# An antibody Fv against a Pseudomonadota OB-fold protein

The target is the nucleic acid binding OB-fold protein, tRNA/helicase-type, from Pseudomonadota.

Target sequence: MRAGARGAALAFACAIALAGCDYLPFGYTSIKEITEAPARFKGKEIKLKGKAEGATSLLGFRAFLLRDDTGEIMVVTTGELPASGASVALKGTVKSAMIIGGSSVGLRVEETKRLR

Starting Fv, numbered sequentially along each chain: VH: DVQLQESGPSLVKPSQTLSLTCSVTGDSISSDAWSWIRKFPGNRLEYMGYVNLRGTTGYNPSLKSRISITRDTSKNQYYLDLNSVTTEDTATYYCANIFFDYWGQGTLVTVSA VL: DIVLTQSPATLSVTPGNSVSLSCRASQSVEVWLHWYQQKSHESPRLLIKYRSIRASGIPSRFRGRGRGTRFRLSINSVETEDFGMYFCQQIHNDLYTFGGGTKLEIK

Co-folded model of the target and the binder:
Amino acid sequence: MRAGARGAALAFACAIALAGCDYLPFGYTSIKEITEAPARFKGKEIKLKGKAEGATSLLGFRAFLLRDDTGEIMVVTTGELPASGASVALKGTVKSAMIIGGSSVGLRVEETKRLR
Amino acid sequence: DVQLQESGPSLVKPSQTLSLTCSVTGDSISSDAWSWIRKFPGNRLEYMGYVNLRGTTGYNPSLKSRISITRDTSKNQYYLDLNSVTTEDTATYYCANIFFDYWGQGTLVTVSA
Amino acid sequence: DIVLTQSPATLSVTPGNSVSLSCRASQSVEVWLHWYQQKSHESPRLLIKYRSIRASGIPSRFRGRGRGTRFRLSINSVETEDFGMYFCQQIHNDLYTFGGGTKLEIK
Repeated sequence: MRAGARGAALAFACAIALAGCDYLPFGYTSIKEITEAPARFKGKEIKLKGKAEGATSLLGFRAFLLRDDTGEIMVVTTGELPASGASVALKGTVKSAMIIGGSSVGLRVEETKRLR
Repeated sequence: DVQLQESGPSLVKPSQTLSLTCSVTGDSISSDAWSWIRKFPGNRLEYMGYVNLRGTTGYNPSLKSRISITRDTSKNQYYLDLNSVTTEDTATYYCANIFFDYWGQGTLVTVSA
Repeated sequence: DIVLTQSPATLSVTPGNSVSLSCRASQSVEVWLHWYQQKSHESPRLLIKYRSIRASGIPSRFRGRGRGTRFRLSINSVETEDFGMYFCQQIHNDLYTFGGGTKLEIK
């Protein structure tokens, strides 16, 4: 029995239809989509690509800033930190610490897999 | 809505421990990290330290063994303890979230004999 | 420690004019620099994160730029609500430091 699979397929189709009409067809998510409506992505795995802008140790995490044509977002990783200016593609999950006044605070992507 | 509020005594005597609470209402603190920052007379800001969602802390070396930041997730609160205070610890104390884009209102603590 | 030096210490401006505030780091902080506004009796308000990204709700007249050791905050056509203190903060690695501030005041 695959009731969960049918439910997941319906949710996937609805999300694709909504996102595809506004921003991107499939595959990579734009950083602006995340920063404008982070609650829609919270906890979900997405693909990002862009250029790395540097690295830091942030509150005990390894992190870098990822830039695409639409914006920049912090990526937290346990993997290798990319060189500044390097092209990066990754899978990750959108995380935020809390919602304050309708806005997500502490917004970041936690990398789950480096694609390149 | 979510609020951060600092609370604690407004006056502490030298050599005592300054103890402050940051209360978070409207959401759980267990999903993030929280920081303490203070502002001295004369507008100098100093980052004091953090506690993260796993309970790991990091402290400003200038505060070394005097500082302790802890949390109680059942009360949704973070705590600052600063030992052996002097008049130089007089400041407004703030709690803030991991990325510093939201701060509490601040609480003035005066250290005076 | 990474020392952030802000200049000028005080900047007097007539509303409508534009200004630029400087923050210099003693060593590279790459892109990891924030700007804050603090008005009297208020908490710091994040204006610019990661050298150049406006925080939510910040008007477009605020612009940040820079990299490494040199950073600037520009305010085009200063409005009366913009007067107050401005601080830079670096978040490169765990020890986060603040600049000494620039007071923006009415001329």

Nothing was measured in the laboratory; all structures and effects on binding are computational predictions.

## CDR-H1 and the VL face

The first mutant, VH D32→Q, changed an aspartate resting against target A97. It was predicted to make little difference to binding. Glutamine kept that contact, suggesting that the charge was dispensable in this background. The starting design remained the parent, the best design so far.

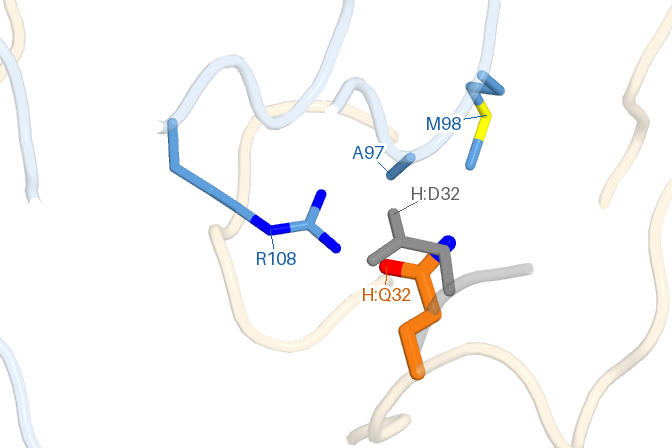
VH D32→Q beside target A97, M98 and R108, with the old side chain gray, the new one orange and target residues blue. Here and below, any dashes link polar atoms that lie close in one sampled model; the text goes by what most predictions agree on, which may be fewer bonds.

In VL V31→H + W32→L, the valine had grazed target E53 and L65. The tryptophan had covered target G54, A55, T56, F64 and L65 and hydrogen-bonded to the A55 backbone. This mutant was predicted to bind far more weakly than the parent and was dropped. It could not be placed reliably on the target. Losing the broad indole ring is a plausible cause, but neither substitution was tested alone.

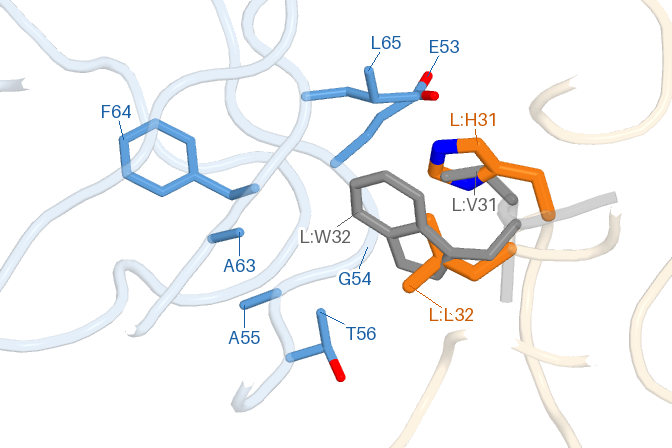
VL V31→H + W32→L with target E53, G54 to T56 and A63 to L65.

Consider VL Y50→N, at a tyrosine lying against target L65 and M74. It tended to worsen predicted binding and was discarded. Asparagine only brushed L65, so this hydrophobic patch apparently needed the reach of the ring.

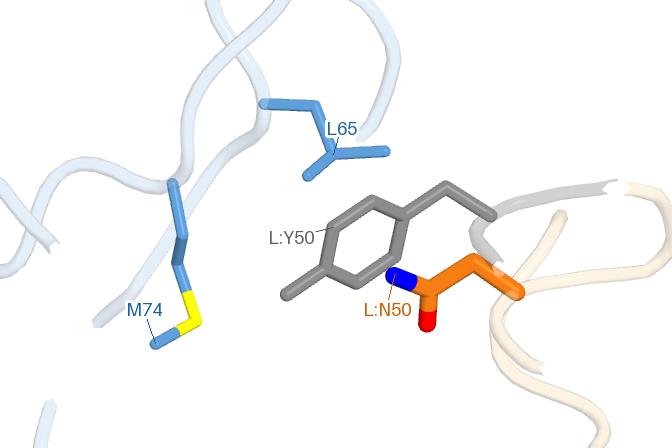
VL Y50→N with target L65 and M74.

VL R51→Y replaced an arginine that formed salt bridges with target E53 and E72 but sat near the like-charged target R67. The modelled hold on the target was about unchanged, and the parent stayed. Tyrosine made only slight contact with E53. Relief of repulsion may have offset the lost bridges, or they may have contributed little.

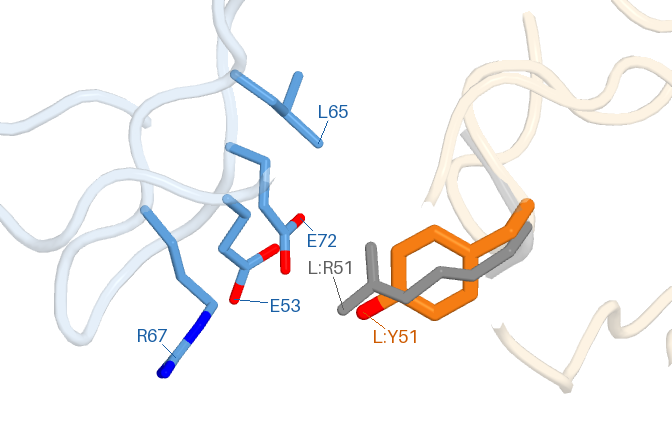
VL R51→Y with target E53, L65, R67 and E72.

## Around target L58, L59 and M74

VH I98→G removed a CDR-H3 side chain that leaned on target L59. It was predicted to improve binding, and the mutant became the parent. Glycine hardly reached L59, but VH N52 gained a hydrogen bond to that residue's backbone and VL I91 met target L58. Removing bulk may have let neighboring loops settle closer.

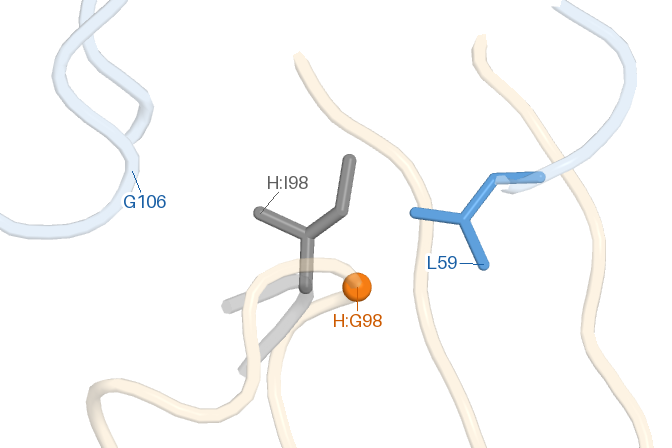
VH I98→G with target L59 and G106.

Next came VH F99→K + VL S52→Q. The phenylalanine had nestled among target L58, M74, G106 and R108, while the serine had skimmed target E72. The mutant was computed to be a far weaker binder and was set aside. No dependable binding geometry emerged. A positive charge among hydrophobic groups and near R108 would be costly, although the VL substitution may share the blame.

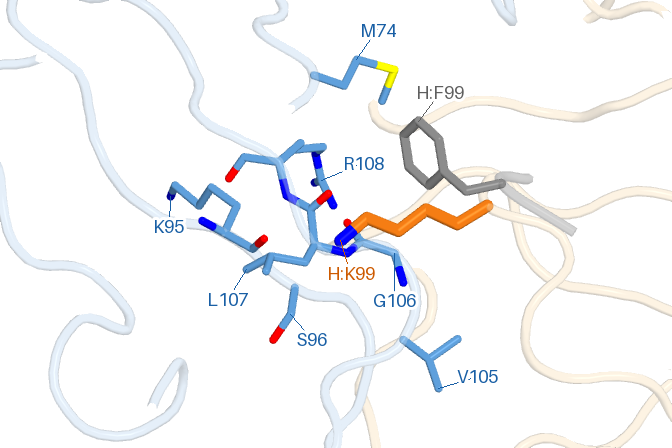
VH F99→K, overlaid on the parent's pose, with target M74, K95, S96 and V105 to R108.

Consider VL Y96→W, where the tyrosine contacted target L58 and L59 and hydrogen-bonded to the L59 backbone. Predicted binding worsened, so tyrosine stayed. Tryptophan still touched both leucines but lost the hydrogen bond, suggesting that a ring alone could not replace a well-placed hydroxyl.

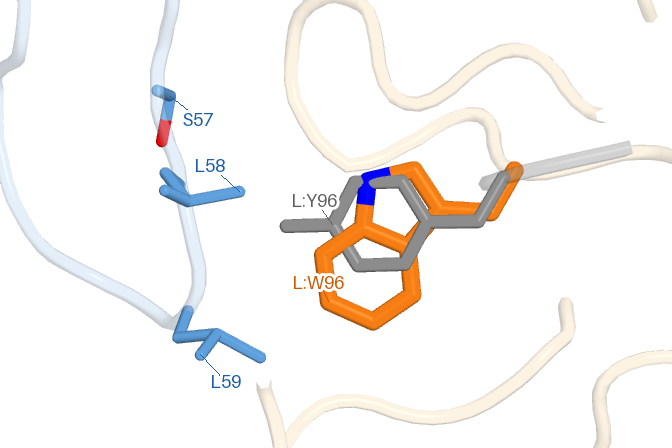
VL Y96→W with target S57, L58 and L59.

VH F99→I returned to the phenylalanine among target L58, M74, G106 and R108. The modelled hold tightened, and isoleucine was carried forward. It kept only the M74 and G106 contacts, while VH W34 reached target A97 and VL H92 traded a backbone hydrogen bond to target T56 for a side-chain one. A smaller hydrophobic group may have seated the Fv better.

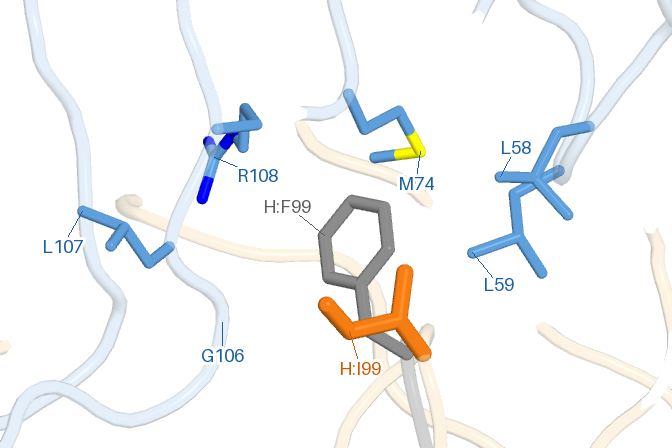
VH F99→I with target L58, L59, M74 and G106 to R108.

## CDR-H1 and the VL tyrosines

VH D32→G removed an aspartate that, in this parent, both touched target A97 and formed a salt bridge with target R108. It was expected to impair binding severely and was rejected. Glycine made no lasting contact, and the neighboring VH S31 lost its hydrogen bond to R108. Since glutamine had been tolerated earlier, a side chain that supports the loop may matter more than charge alone.

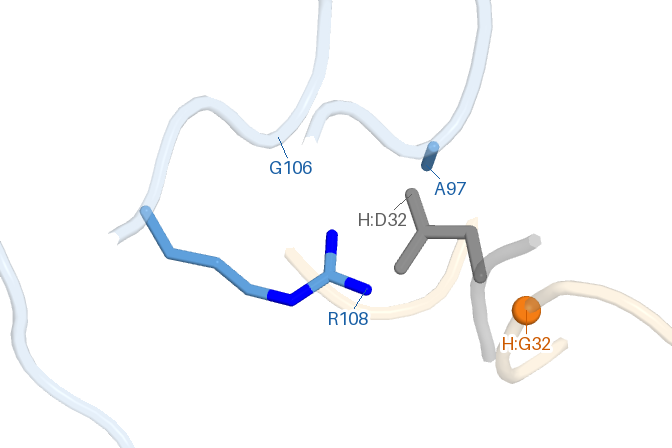
VH D32→G with target A97, G106 and R108.

VL Y50→L again replaced the ring against target L65 and M74. The mutant was predicted to be a far weaker binder than the parent, which was retained. Like asparagine, leucine lost M74 and scarcely reached L65, and VH salt bridges to target K42 and R108 disappeared too. Hydrophobicity seemed insufficient without the ring's length and flat shape.

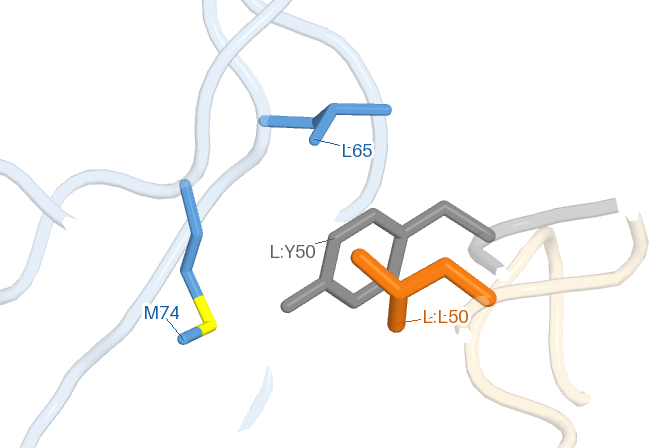
VL Y50→L with target L65 and M74.

Consider VL Y96→R, at the tyrosine touching target L58 and L59 and bonded to the L59 backbone. It worsened computed binding greatly and was not kept. Arginine still touched L59 but lost L58 and the hydrogen bond. A flexible, charged side chain was probably a poor partner for these leucines.

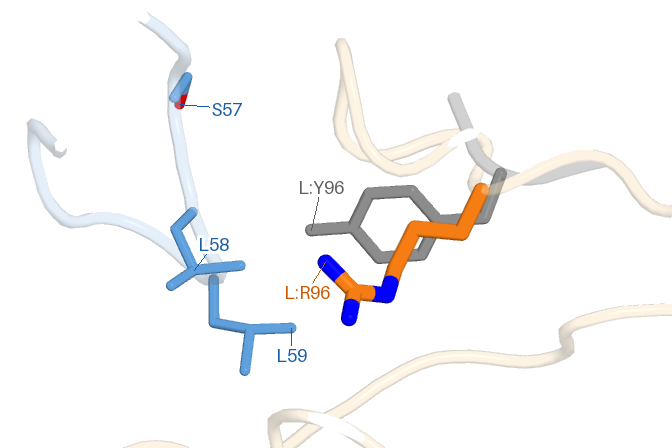
VL Y96→R with target S57, L58 and L59.

## CDR-H2 and CDR-H3

VH L53→S changed a leucine on the fringe of target F61, R108 and E110. The predicted hold tightened, making this mutant the parent. Serine kept only a faint contact with F61. The contacts do not explain the gain, though a small polar residue may suit a partly exposed position near charges.

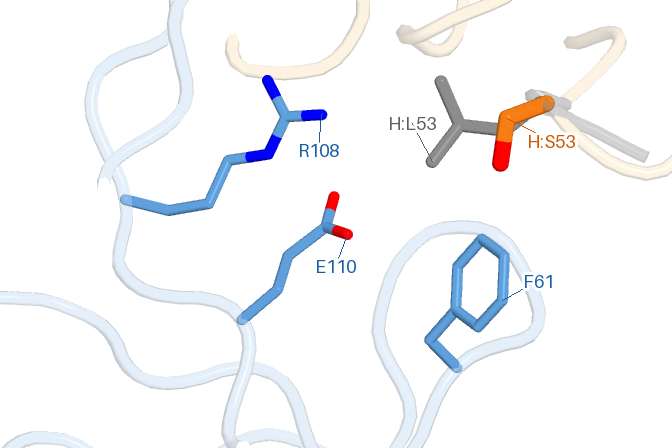
VH L53→S with target F61, R108 and E110.

In VH I99→L + VL L95→Q, the isoleucine had touched target M74 and G106, and the VL leucine had no consistent partner. The pair was computed to improve binding, and both were carried forward. VH L99 added target L58 and L59 to the existing contacts, while VL Q95 stayed clear of the target. Branching farther from the backbone may let leucine fill this site better, but the substitutions were not tested separately.

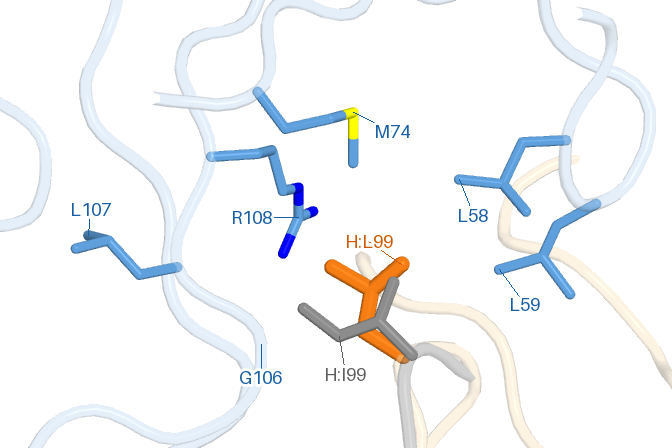
VH I99→L with target L58, L59, M74 and G106 to R108.

## Backbone contacts and the hydrophobic center

VL E30→F replaced a glutamate hydrogen-bonded to the backbone of target A55. The mutant was expected to bind far more weakly and was dropped. Phenylalanine, whose ring cannot make that bond, merely grazed target G54. The distant VH Q3 and L4 also lost target M98, hinting that the whole Fv had shifted.

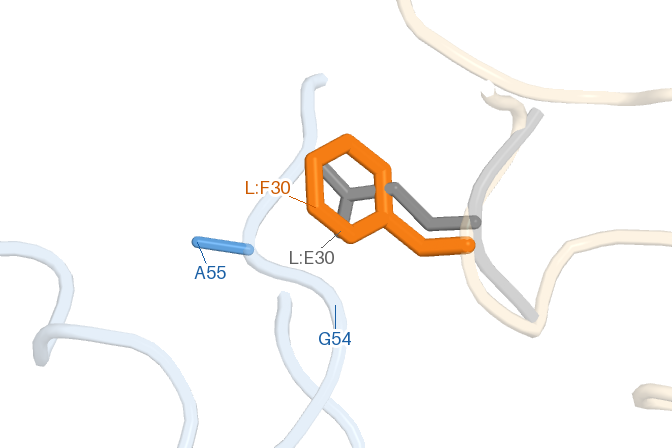
VL E30→F with target G54 and A55.

Consider VL H92→L + Y96→L. The histidine had rested on target T56 and hydrogen-bonded to it, and the tyrosine had held target L58 and L59. Predicted binding worsened, and the parent stood. VL L92 only skimmed target A55 to S57, and VL L96 had no stable contact. Both side-chain hydrogen bonds were gone, a likely cost that cannot be divided between the substitutions.

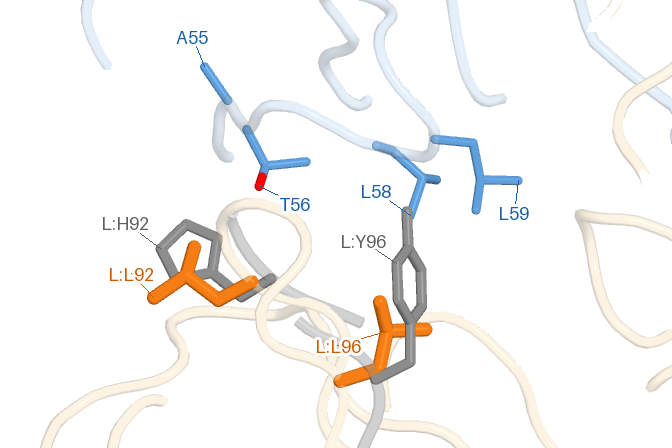
VL H92→L + Y96→L with target A55, T56, L58 and L59.

VH N52→Y + D101→I changed an asparagine touching target F61 and an aspartate touching target V105. They had hydrogen-bonded to the target backbone at L59 and G106, respectively. The modelled hold loosened sharply, and neither was kept. The new residues still met F61 and V105 but lost both bonds. Added hydrophobic surface apparently could not compensate, though either substitution might have dominated.

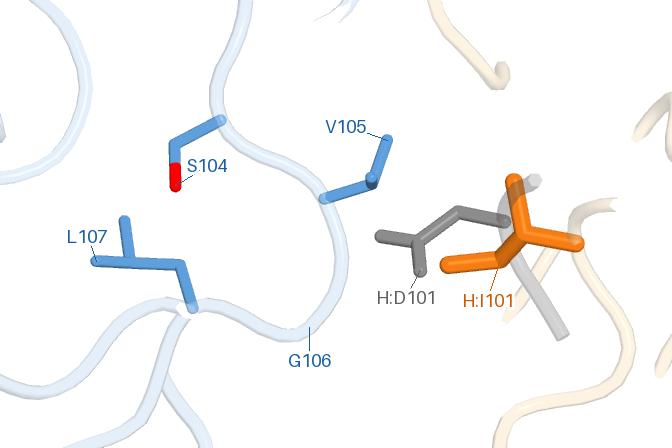
VH D101→I with target S104, V105, G106 and L107.

VH L99→D replaced the leucine surrounded by target L58, L59, M74 and G106. It was predicted to impair binding severely and was rejected. Aspartate kept only G106 and formed no salt bridge with the nearby target R108. Stripping water from a carboxylate in such a hydrophobic site was likely expensive.

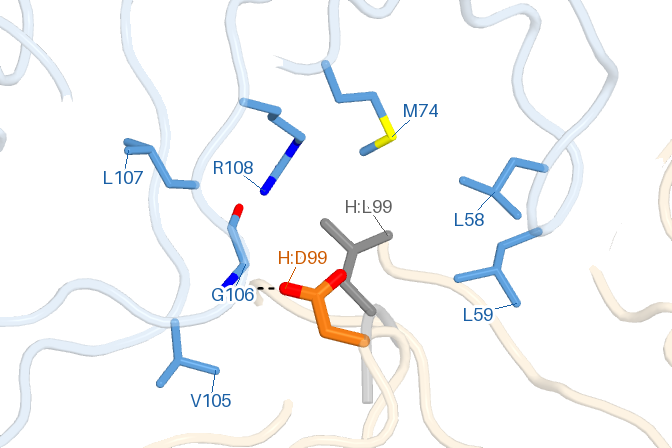
VH L99→D with target L58, L59, M74 and V105 to R108.

## The complete interface

The best design carried VH L53→S + I98→G + F99→L and VL L95→Q. It was predicted to bind far better than the starting Fv, and its interface was modelled with confidence.

Final sequence: VH: DVQLQESGPSLVKPSQTLSLTCSVTGDSISSDAWSWIRKFPGNRLEYMGYVNSRGTTGYNPSLKSRISITRDTSKNQYYLDLNSVTTEDTATYYCANGLFDYWGQGTLVTVSA VL: DIVLTQSPATLSVTPGNSVSLSCRASQSVEVWLHWYQQKSHESPRLLIKYRSIRASGIPSRFRGRGRGTRFRLSINSVETEDFGMYFCQQIHNDQYTFGGGTKLEIK

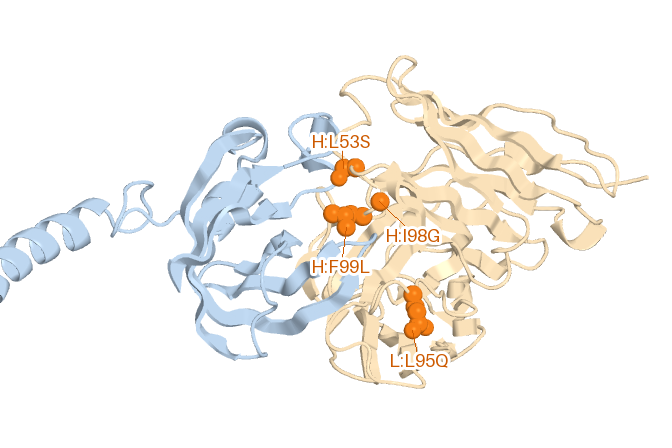
The whole final complex, with the target pale blue, the binder pale orange and side chains that differ from the start as orange spheres.

Against this target, the predictions favor a medium-sized aliphatic residue at VH 99, leucine in the best design, to meet target L58, L59, M74 and G106. They favor tyrosine at VL 50 for target L65 and M74, and at VL 96 for target L58 and L59. VL W32 spread across the target surface around A55 and L65 and seems worth keeping, although it was changed only in a pair.

Around these hydrophobic contacts, the predictions favor side chains that hydrogen-bond to the target: VL E30 to the A55 backbone and, on evidence from paired substitutions, VL H92 to T56 and VH N52 and D101 to the L59 and G106 backbones. VH 32 appears to need a side chain against target A97, whereas small residues suit VH 53 and 98, and the VL R51 salt bridges look dispensable. The predictions argue against charge at VH 99 or VL 96, shorter side chains at VL 50, glycine at VH 32, and trading hydrogen bonds for hydrophobic bulk.